The target is the large ribosomal subunit protein eL31 from Candidatus Verstraetearchaeota: MSSEIIEEKVVTINLRRAYLASGKRAAPRAINIIRNIVKKIADTNEIKISNEVNMAIWSRGKGKTLRKISIKVQKLKDGTAKVILASS

The starting binder is a 121-residue nanobody (VHH): EVQLVESGGGTVQPGGSLRLSCEVSGTNDPIKSMGWDRQAPGKQRELVATITSGGIISYADSVKGRFAISRDKDKNTVYLEMNNLKPEDTAVYYCDVLLANRALDFQYKSWGQGTQVTVSS

Predicted structure:
């Protein structure tokens, strides 16, 4: 049974610093930026990033950057934070 | 921790007036905008009015000319003057604030718990 959403925040994150160094580690750095912000916002280490957010970060073509991402951070009753795209 | 406290809701007859207020506290993060959303039962939440830190104001078409948003910069308080209220204005009204976290370079929106506005004869 899925846990009930008790809190939701809409966040727009600047990802430019993930791309300042050379590109092979840009997607992991972008995910780490998102995770650190979500940890602060939801006050939890239990973070579940949706497939759509992962695909937005990882499936970019070569030479393209995702400079900003807008997400919803949903805190669940069980203490987990779900991260989905804000357009969902 | 950001806290938003709304007040001023209630029940009025059509044509009546209400003044909502919302105080934002618990943060030193810069405020980029403040505003009001509303949600009627069974409907999606909609933006009603926004005022930016630079003083730019916008309204939903459905409330333009009837509602007025204003801000007290000294108290981090936003107001919504609602005039000529109609039954379709019945909703829970939420204060919203857009904040910037400079340390981690993100912006986030926060809402209050809401205040009920009911317009019925």
């Amino acid at each position: 049974m899925s846990s009930e959403i008790i809190e939701e925040k809409v966040v727009t994150i600047n990802l430019r610093r993930a791309y300042l160094a050379s590109g092979k580690r840009a997607a992991p750095r972008a995910i780490n930026i998102i995770r650190n912000i979500v940890k602060k916002i939801a006050d939890t280490n239990e973070i579940k990033i949706s497939n759509e957010v992962n695909m937005a970060i990882w499936s970019r073509g070569k030479g393209k950057t995702l400079r900003k991402i807008s997400i919803k951070v949903q805190k669940l009753k069980d203490g987990t934070a779900k991260v989905i795209l804000a357009s969902s | 921790e950001v806290q938003l406290v709304e007040s001023g809701g209630g029940t009025v007859q059509p044509g009546g007036s209400l003044r909502l207020s919302c105080e934002v506290s618990g943060t030193n993060d810069p405020i980029k905008s403040m505003g009001w959303d509303r949600q009627a039962p069974g409907k999606q939440r909609e933006l009603v009015a926004t005022i930016t830190s630079g003083g730019i104001i916008s309204y939903a078409d459905s409330v333009k000319g009837r509602f007025a948003i204003s801000r007290d910069k000294d108290k981090n308080t936003v107001y919504l003057e609602m005039n000529n209220l109609k039954p379709e204005d019945t909703a829970v009204y939420y204060c919203d604030v857009l904040l910037a976290n400079r340390a981690l370079d993100f912006q986030y929106k926060s809402w209050g718990q809401g205040t009920q506005v009911t317009v019925s004869s």

The site consisted of a target strand running from E7 to N14 and a neighbouring helix carrying I37, K40 and I41. The nanobody laid its CDR3 along that strand, with backbone hydrogen bonds from binder D105, Q107 and K109 to target N14, T12 and V10, respectively. Binder L104, F106 and Y108 faced the surface formed by the strand and helix, and framework W111 rested on target V10. Numbering is sequential along each chain and follows no antibody scheme. All structures and affinity calls here came from computation, and none was checked by experiment.

Trial 1 was Q107K, at a CDR3 residue that touched the target only through its backbone hydrogen bond to T12. The mutation was expected to enhance affinity, and the variant became the running best. K107 kept that bond, while its neighbour Y108 gained packing against target K9 and I41. The lysine made no new contact itself, so the benefit may have come from a better-seated loop.

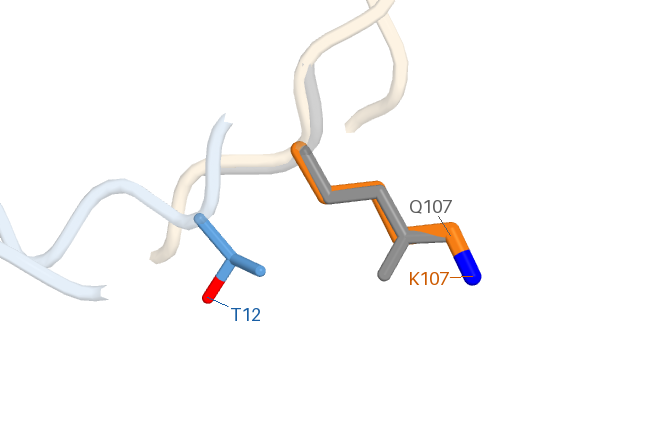
Q107K beside target T12, with the old side chain in gray, the new one in orange and target residues in blue. Dashes in these pictures mark polar contacts in a single prediction; the text follows the consensus of the predictions, so the two can differ.

Trial 2 combined N101D, D105L and F106M. Binder N101 had only grazed target K40, D105 had bonded to N14 through both backbone and side chain, and F106 had packed against V11, I13, I37 and I41. Predicted affinity fell sharply, and the mutations were dropped. No reliable binding mode emerged. Removing a polar anchor and a large aromatic ring together could explain that, though the blame could not be divided.

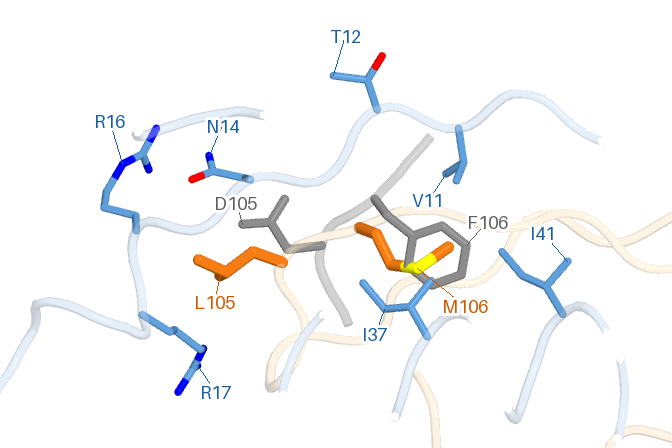
F106M and D105L, with target V11, N14, I37 and I41 among the residues drawn.

Trial 3 tested S110D alone, at a serine that lightly brushed target K9. This was expected to reduce affinity greatly, so the serine stayed. The complex could no longer be modelled with confidence, a result that so faint a contact did not explain. An acid near a lysine might look attractive, but this end of the target strand also carries E7 and E8, which may have repelled it.

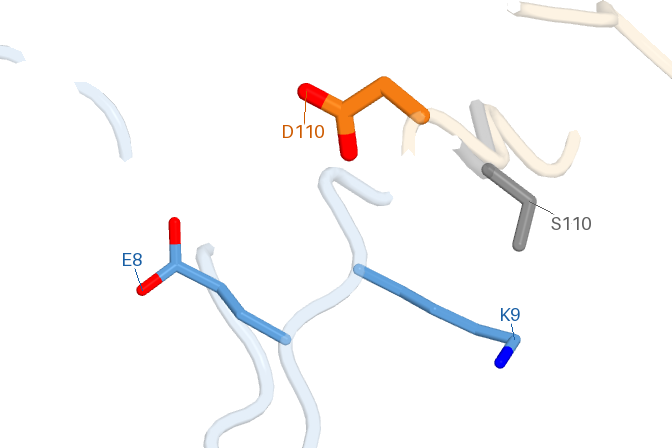
S110D laid onto the earlier design's pose, near target E8 and K9.

Trial 4, F106Y, added a hydroxyl to the ring that sat among target V11, I13, I37 and I41. A reduction in affinity was expected, and the running best stood. Tyrosine kept the same partners and binder L104 picked up packing on target K40, but Y108 lost K9 and I41. The hydroxyl probably suited this greasy patch poorly and shifted the surrounding loop.

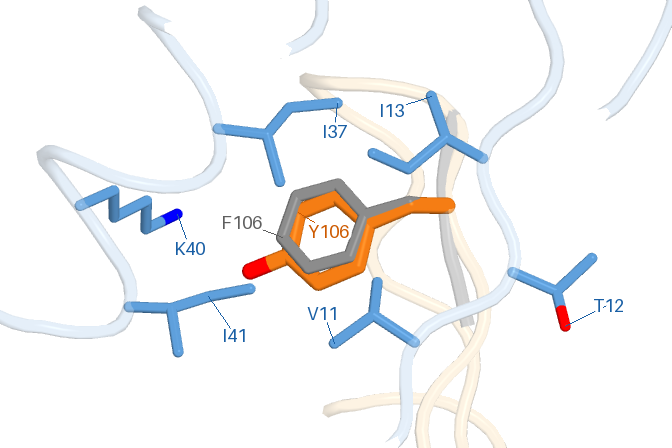
F106Y among target V11, I13, I37, K40 and I41.

Trial 5 paired Y108W with K109R. The tyrosine had packed on target K9, V11 and I41, and the lysine had made a backbone bond to V10. Together they were expected to enhance affinity, and both were carried forward. W108 and R109 had the same partners as their predecessors, so the contacts offered no clear explanation. The indole may have covered the nonpolar surface more fully, but either mutation could have been responsible.

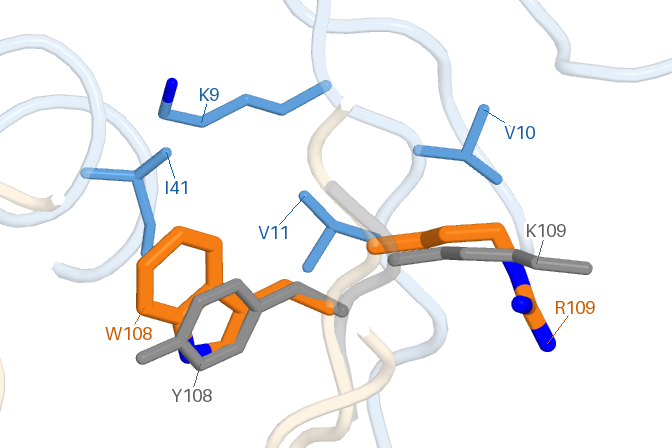
Y108W and K109R against target K9, V10, V11 and I41.

Trial 6 introduced L104D and S110D, replacing a leucine that lay against target I37 and the serine at the edge of K9. The pair was expected to reduce affinity substantially and was discarded. No dependable pose was found. A carboxylate is a poor partner for isoleucine, but S110D had already had this effect alone, so little could be learned about position 104.

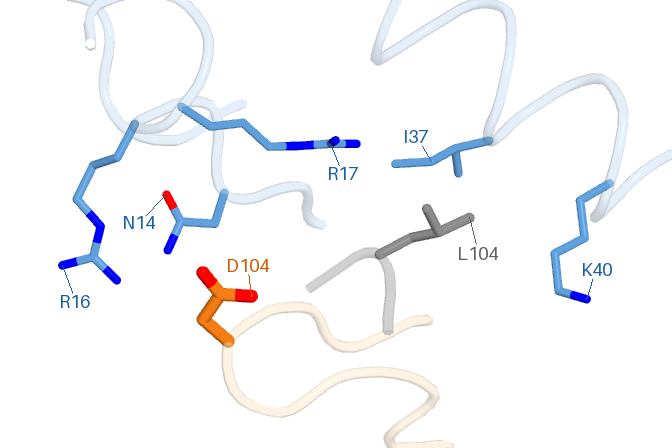
L104D laid onto the earlier design's pose, with target I37, K40, R16 and R17 nearby.

Trial 7 brought together F106M, W108S and S110D. The two aromatics had covered target V11 and I41, with F106 also reaching I13 and I37 and W108 reaching K9, which S110 skimmed. The expected loss of affinity was large, and nothing was kept. Again the binder had no credible placement. Losing both rings plausibly stripped away much of the hydrophobic contact, although S110D confounded that reading.

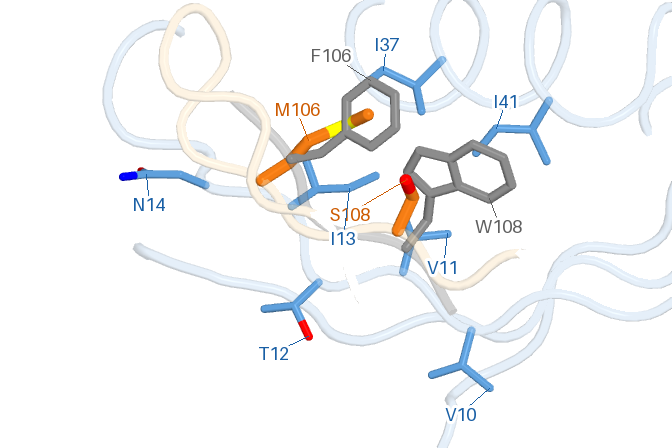
F106M and W108S, shown with target V11, I13, I37 and I41.

Trial 8 made L104K, D105E and S110W, at residues that had respectively packed on target I37, hydrogen-bonded to N14 and just reached K9. Affinity was expected to drop steeply, leaving the running best unchanged. The prediction did not settle on a trustworthy complex. Possible causes included a charge beside I37, an acid too long for the N14 bond and excess bulk at 110.

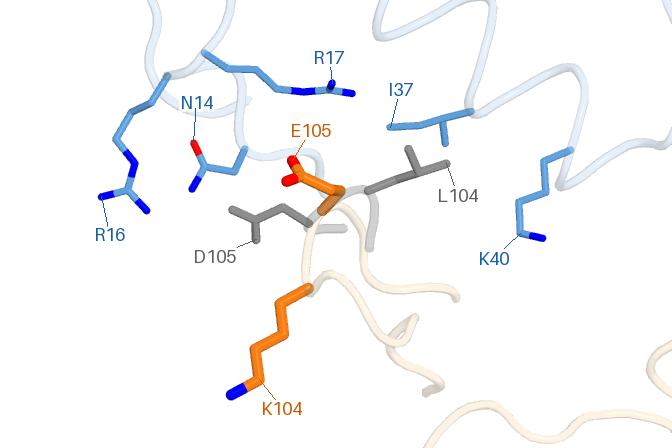
D105E and L104K laid onto the earlier design's pose, near target N14, R17, I37 and K40.

Trial 9 consisted of L104E, F106L and S110D. It altered the leucine on target I37, the ring bridging strand and helix, and the serine near K9. These mutations, too, were expected to reduce affinity heavily and were set aside. With no convincing pose and S110D present again, the other two could not be judged.

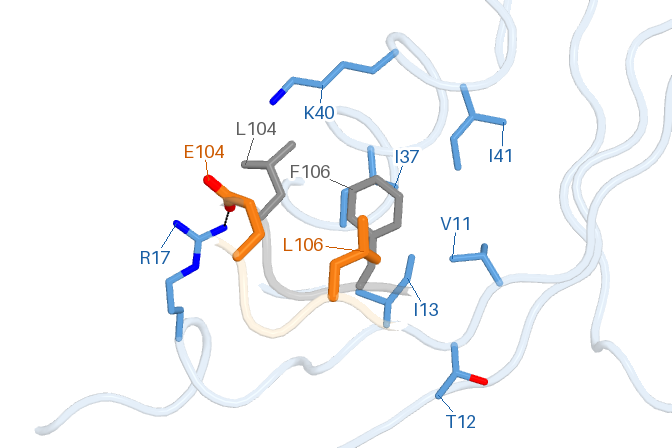
F106L and L104E, with target V11, I13, I37, K40 and I41.

Trial 10 tried L104M, W108Y and S110Y. Beforehand, L104 had touched target I37, W108 had covered K9, V11 and I41, and S110 had been marginal to K9. The result was a large expected reduction in affinity, so the running best remained. M104 reached target N36 as well as I37, and Y110 packed on K9, but Y108 held only V11. Since tyrosine at 108 had reached K9 and I41 in an earlier design, the new ring at 110 may have crowded it out.

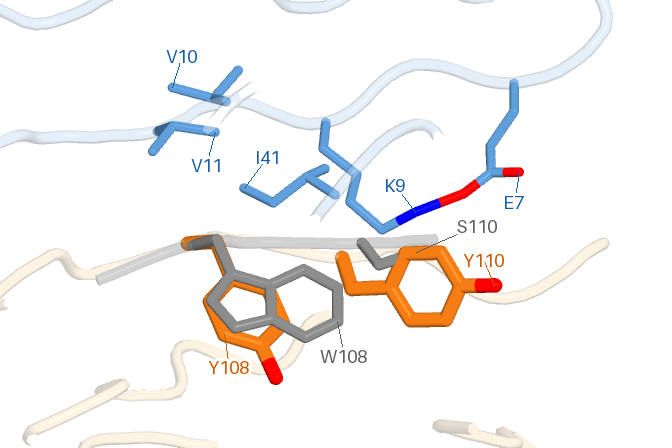
W108Y and S110Y near target E7, K9, V11 and I41.

Trial 11 combined K32E in CDR1, S58N in CDR2 and W108V. The first two positions had no persistent target contact, while the tryptophan had packed on K9, V11 and I41. This set was expected to enhance affinity, and all three mutations entered the running best. V108 kept the tryptophan's partners, binder S110 now packed on K9, and E32 and N58 made no steady contact. Valine favors strand conformations and may have let the loop lie closer, so a ring was evidently unnecessary here. Indirect help from the other two mutations could not be excluded.

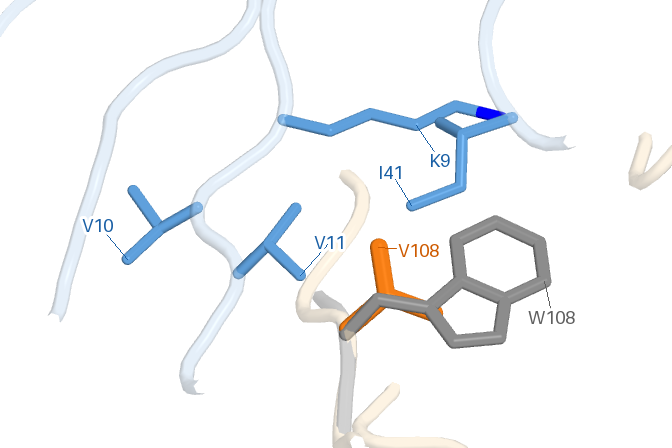
W108V against target K9, V10, V11 and I41.

Trial 12 made K107E, V108Y and R109K. The two basic residues had bonded through their backbones to target T12 and V10, and the valine between them had touched K9, V11 and I41. The combination was expected to reduce affinity severely and was not adopted. Both backbone bonds survived, but Y108 touched only V11, and S110 lost K9. Looser packing probably contributed, and the charge reversal at 107 may have added to it.

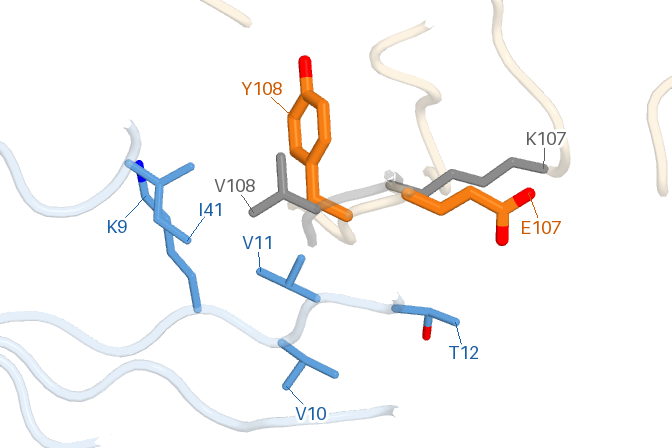
V108Y and K107E alongside target K9, V10, V11, T12 and I41.

Trial 13 isolated F106L, at the ring contacting target V11, I13, I37 and I41. On its own, it was expected to cause a major reduction in affinity, and phenylalanine was retained. Leucine reached only V11 and I37, binder L104 came off I37, and D105 lost its hydrogen bonds to N14. Target E8 gained a salt bridge with binder R45 and packing from W111, but these did not compensate. The phenyl ring apparently both filled the patch and held the neighbouring residues in place.

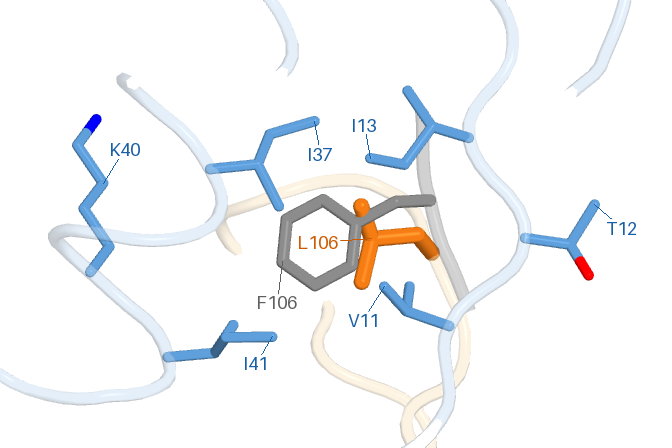
F106L among target V11, I13, I37, K40 and I41.

Trial 14 paired D105G with V108N, changing the aspartate bonded to target N14 and the valine on K9, V11 and I41. Much weaker binding was predicted, and neither mutation was kept. The model gave no pose worth trusting. Glycine would remove the side-chain bond and loosen the backbone, while asparagine would put a polar amide on nonpolar surface, and either might have been enough.

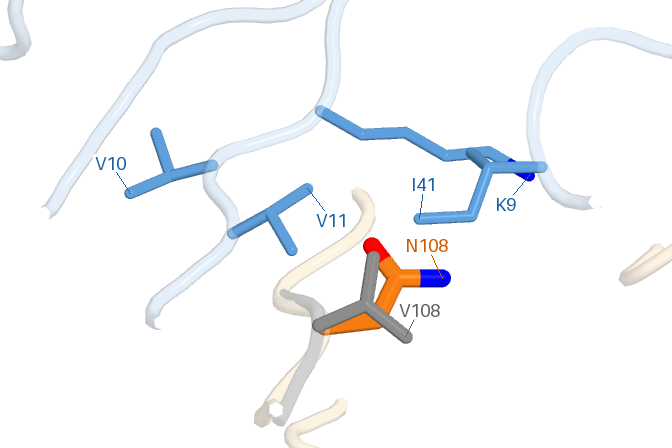
V108N laid onto the earlier design's pose, beside target K9, V10, V11 and I41.

Trial 15 comprised K107L, R109K and S110N, at the backbone partners of target T12 and V10 and the serine now resting on K9. Expected affinity was far lower, so the running best held. The backbone bonds remained, L107 added packing on T12, and a like-charge approach between binder E1 and target E7 disappeared. N110, however, had no stable contact. Losing the K9 packing or the charge at 107 may have outweighed those apparent gains.

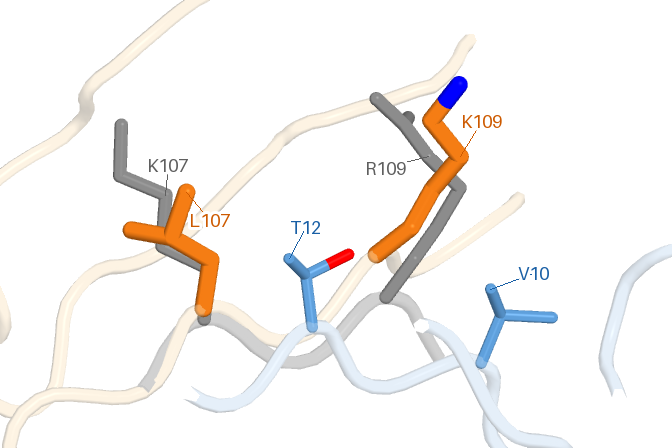
K107L and R109K opposite target T12 and V10.

Trial 16 applied L104T, D105Q and K107S to the residues meeting target I37, N14 and T12, respectively. They were expected to reduce affinity by a wide margin and were left behind. T104 had no lasting contact, and Q105 kept the backbone bond to N14 but traded the side-chain bond for packing on target R17. S107 still bonded to T12. Strand pairing alone seemed unable to make up for the lost side-chain interactions.

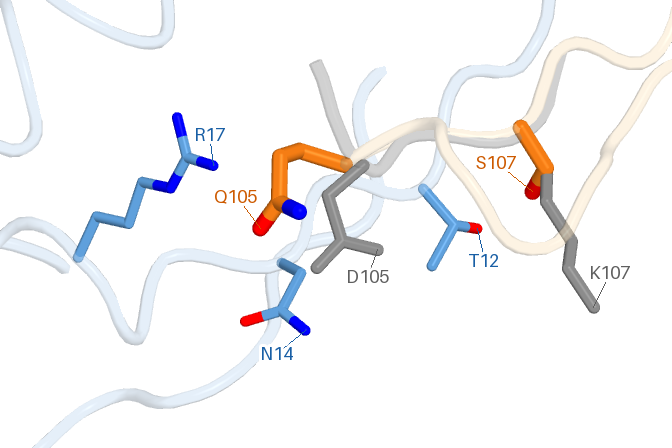
D105Q and K107S near target T12, N14 and R17.

Trial 17 was R109Y, at the arginine whose backbone bonded to target V10. A large reduction in affinity was expected, and arginine stayed. Tyrosine preserved the bond and added packing on V10, but binder S110 lost K9. The ring may have displaced the end of the loop, or a positive charge may have been useful near target E7 and E8, although no salt bridge from R109 had been seen.

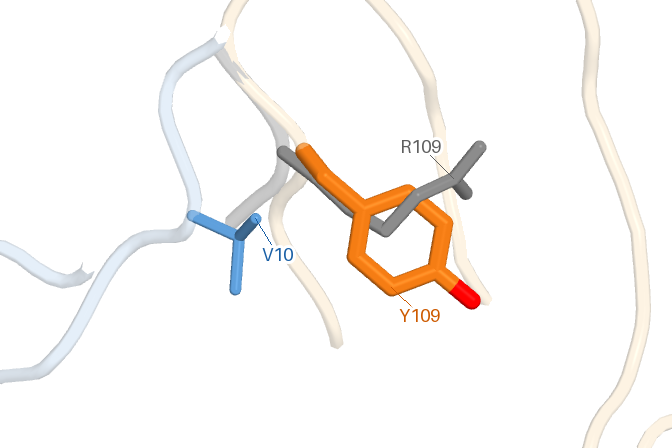
R109Y beside target V10.

The best design overall came from trial 11 and differed from the start by K32E, S58N, Q107K, Y108V and K109R. Its interface was predicted with confidence, and it was expected to have far higher affinity than the starting nanobody: EVQLVESGGGTVQPGGSLRLSCEVSGTNDPIESMGWDRQAPGKQRELVATITSGGIINYADSVKGRFAISRDKDKNTVYLEMNNLKPEDTAVYYCDVLLANRALDFKVRSWGQGTQVTVSS

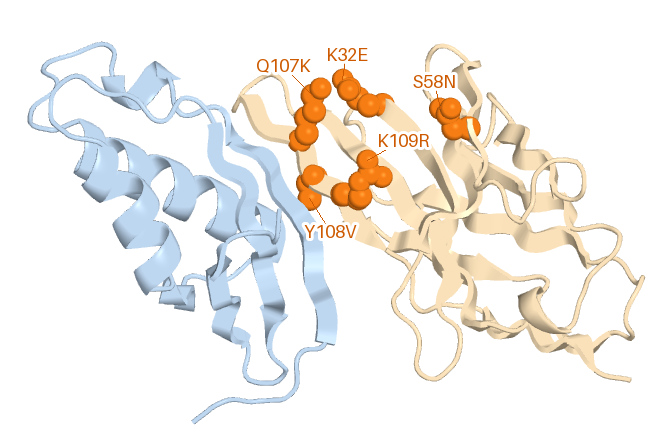
The final complex, with the target in pale blue, the binder in pale orange and side chains that differ from the start as orange spheres.

For this target, the predictions favored a CDR3 that paired with the strand through binder positions 105, 107 and 109 while presenting nonpolar side chains toward the helix. The clearest requirement was phenylalanine at 106, against target V11, I13, I37 and I41, where both tyrosine and leucine fared worse. Position 108 suited a hydrophobic residue reaching K9, V11 and I41, and valine was large enough. The best design also kept L104 on I37, D105 bonded to N14 and W111 on V10, though none of these was varied alone. Basic residues were favored at 107 and 109, and a small serine at 110 beside K9.

The predictions argued most directly against aspartate at 110, tyrosine at 109 and a smaller or more polar residue at 106. Polar residues at 104 or 108 and other replacements at 105 or 110 also looked unfavorable, but only in combinations. An added contact was repeatedly a poor trade when it came with the loss of existing packing on the target's strand or helix.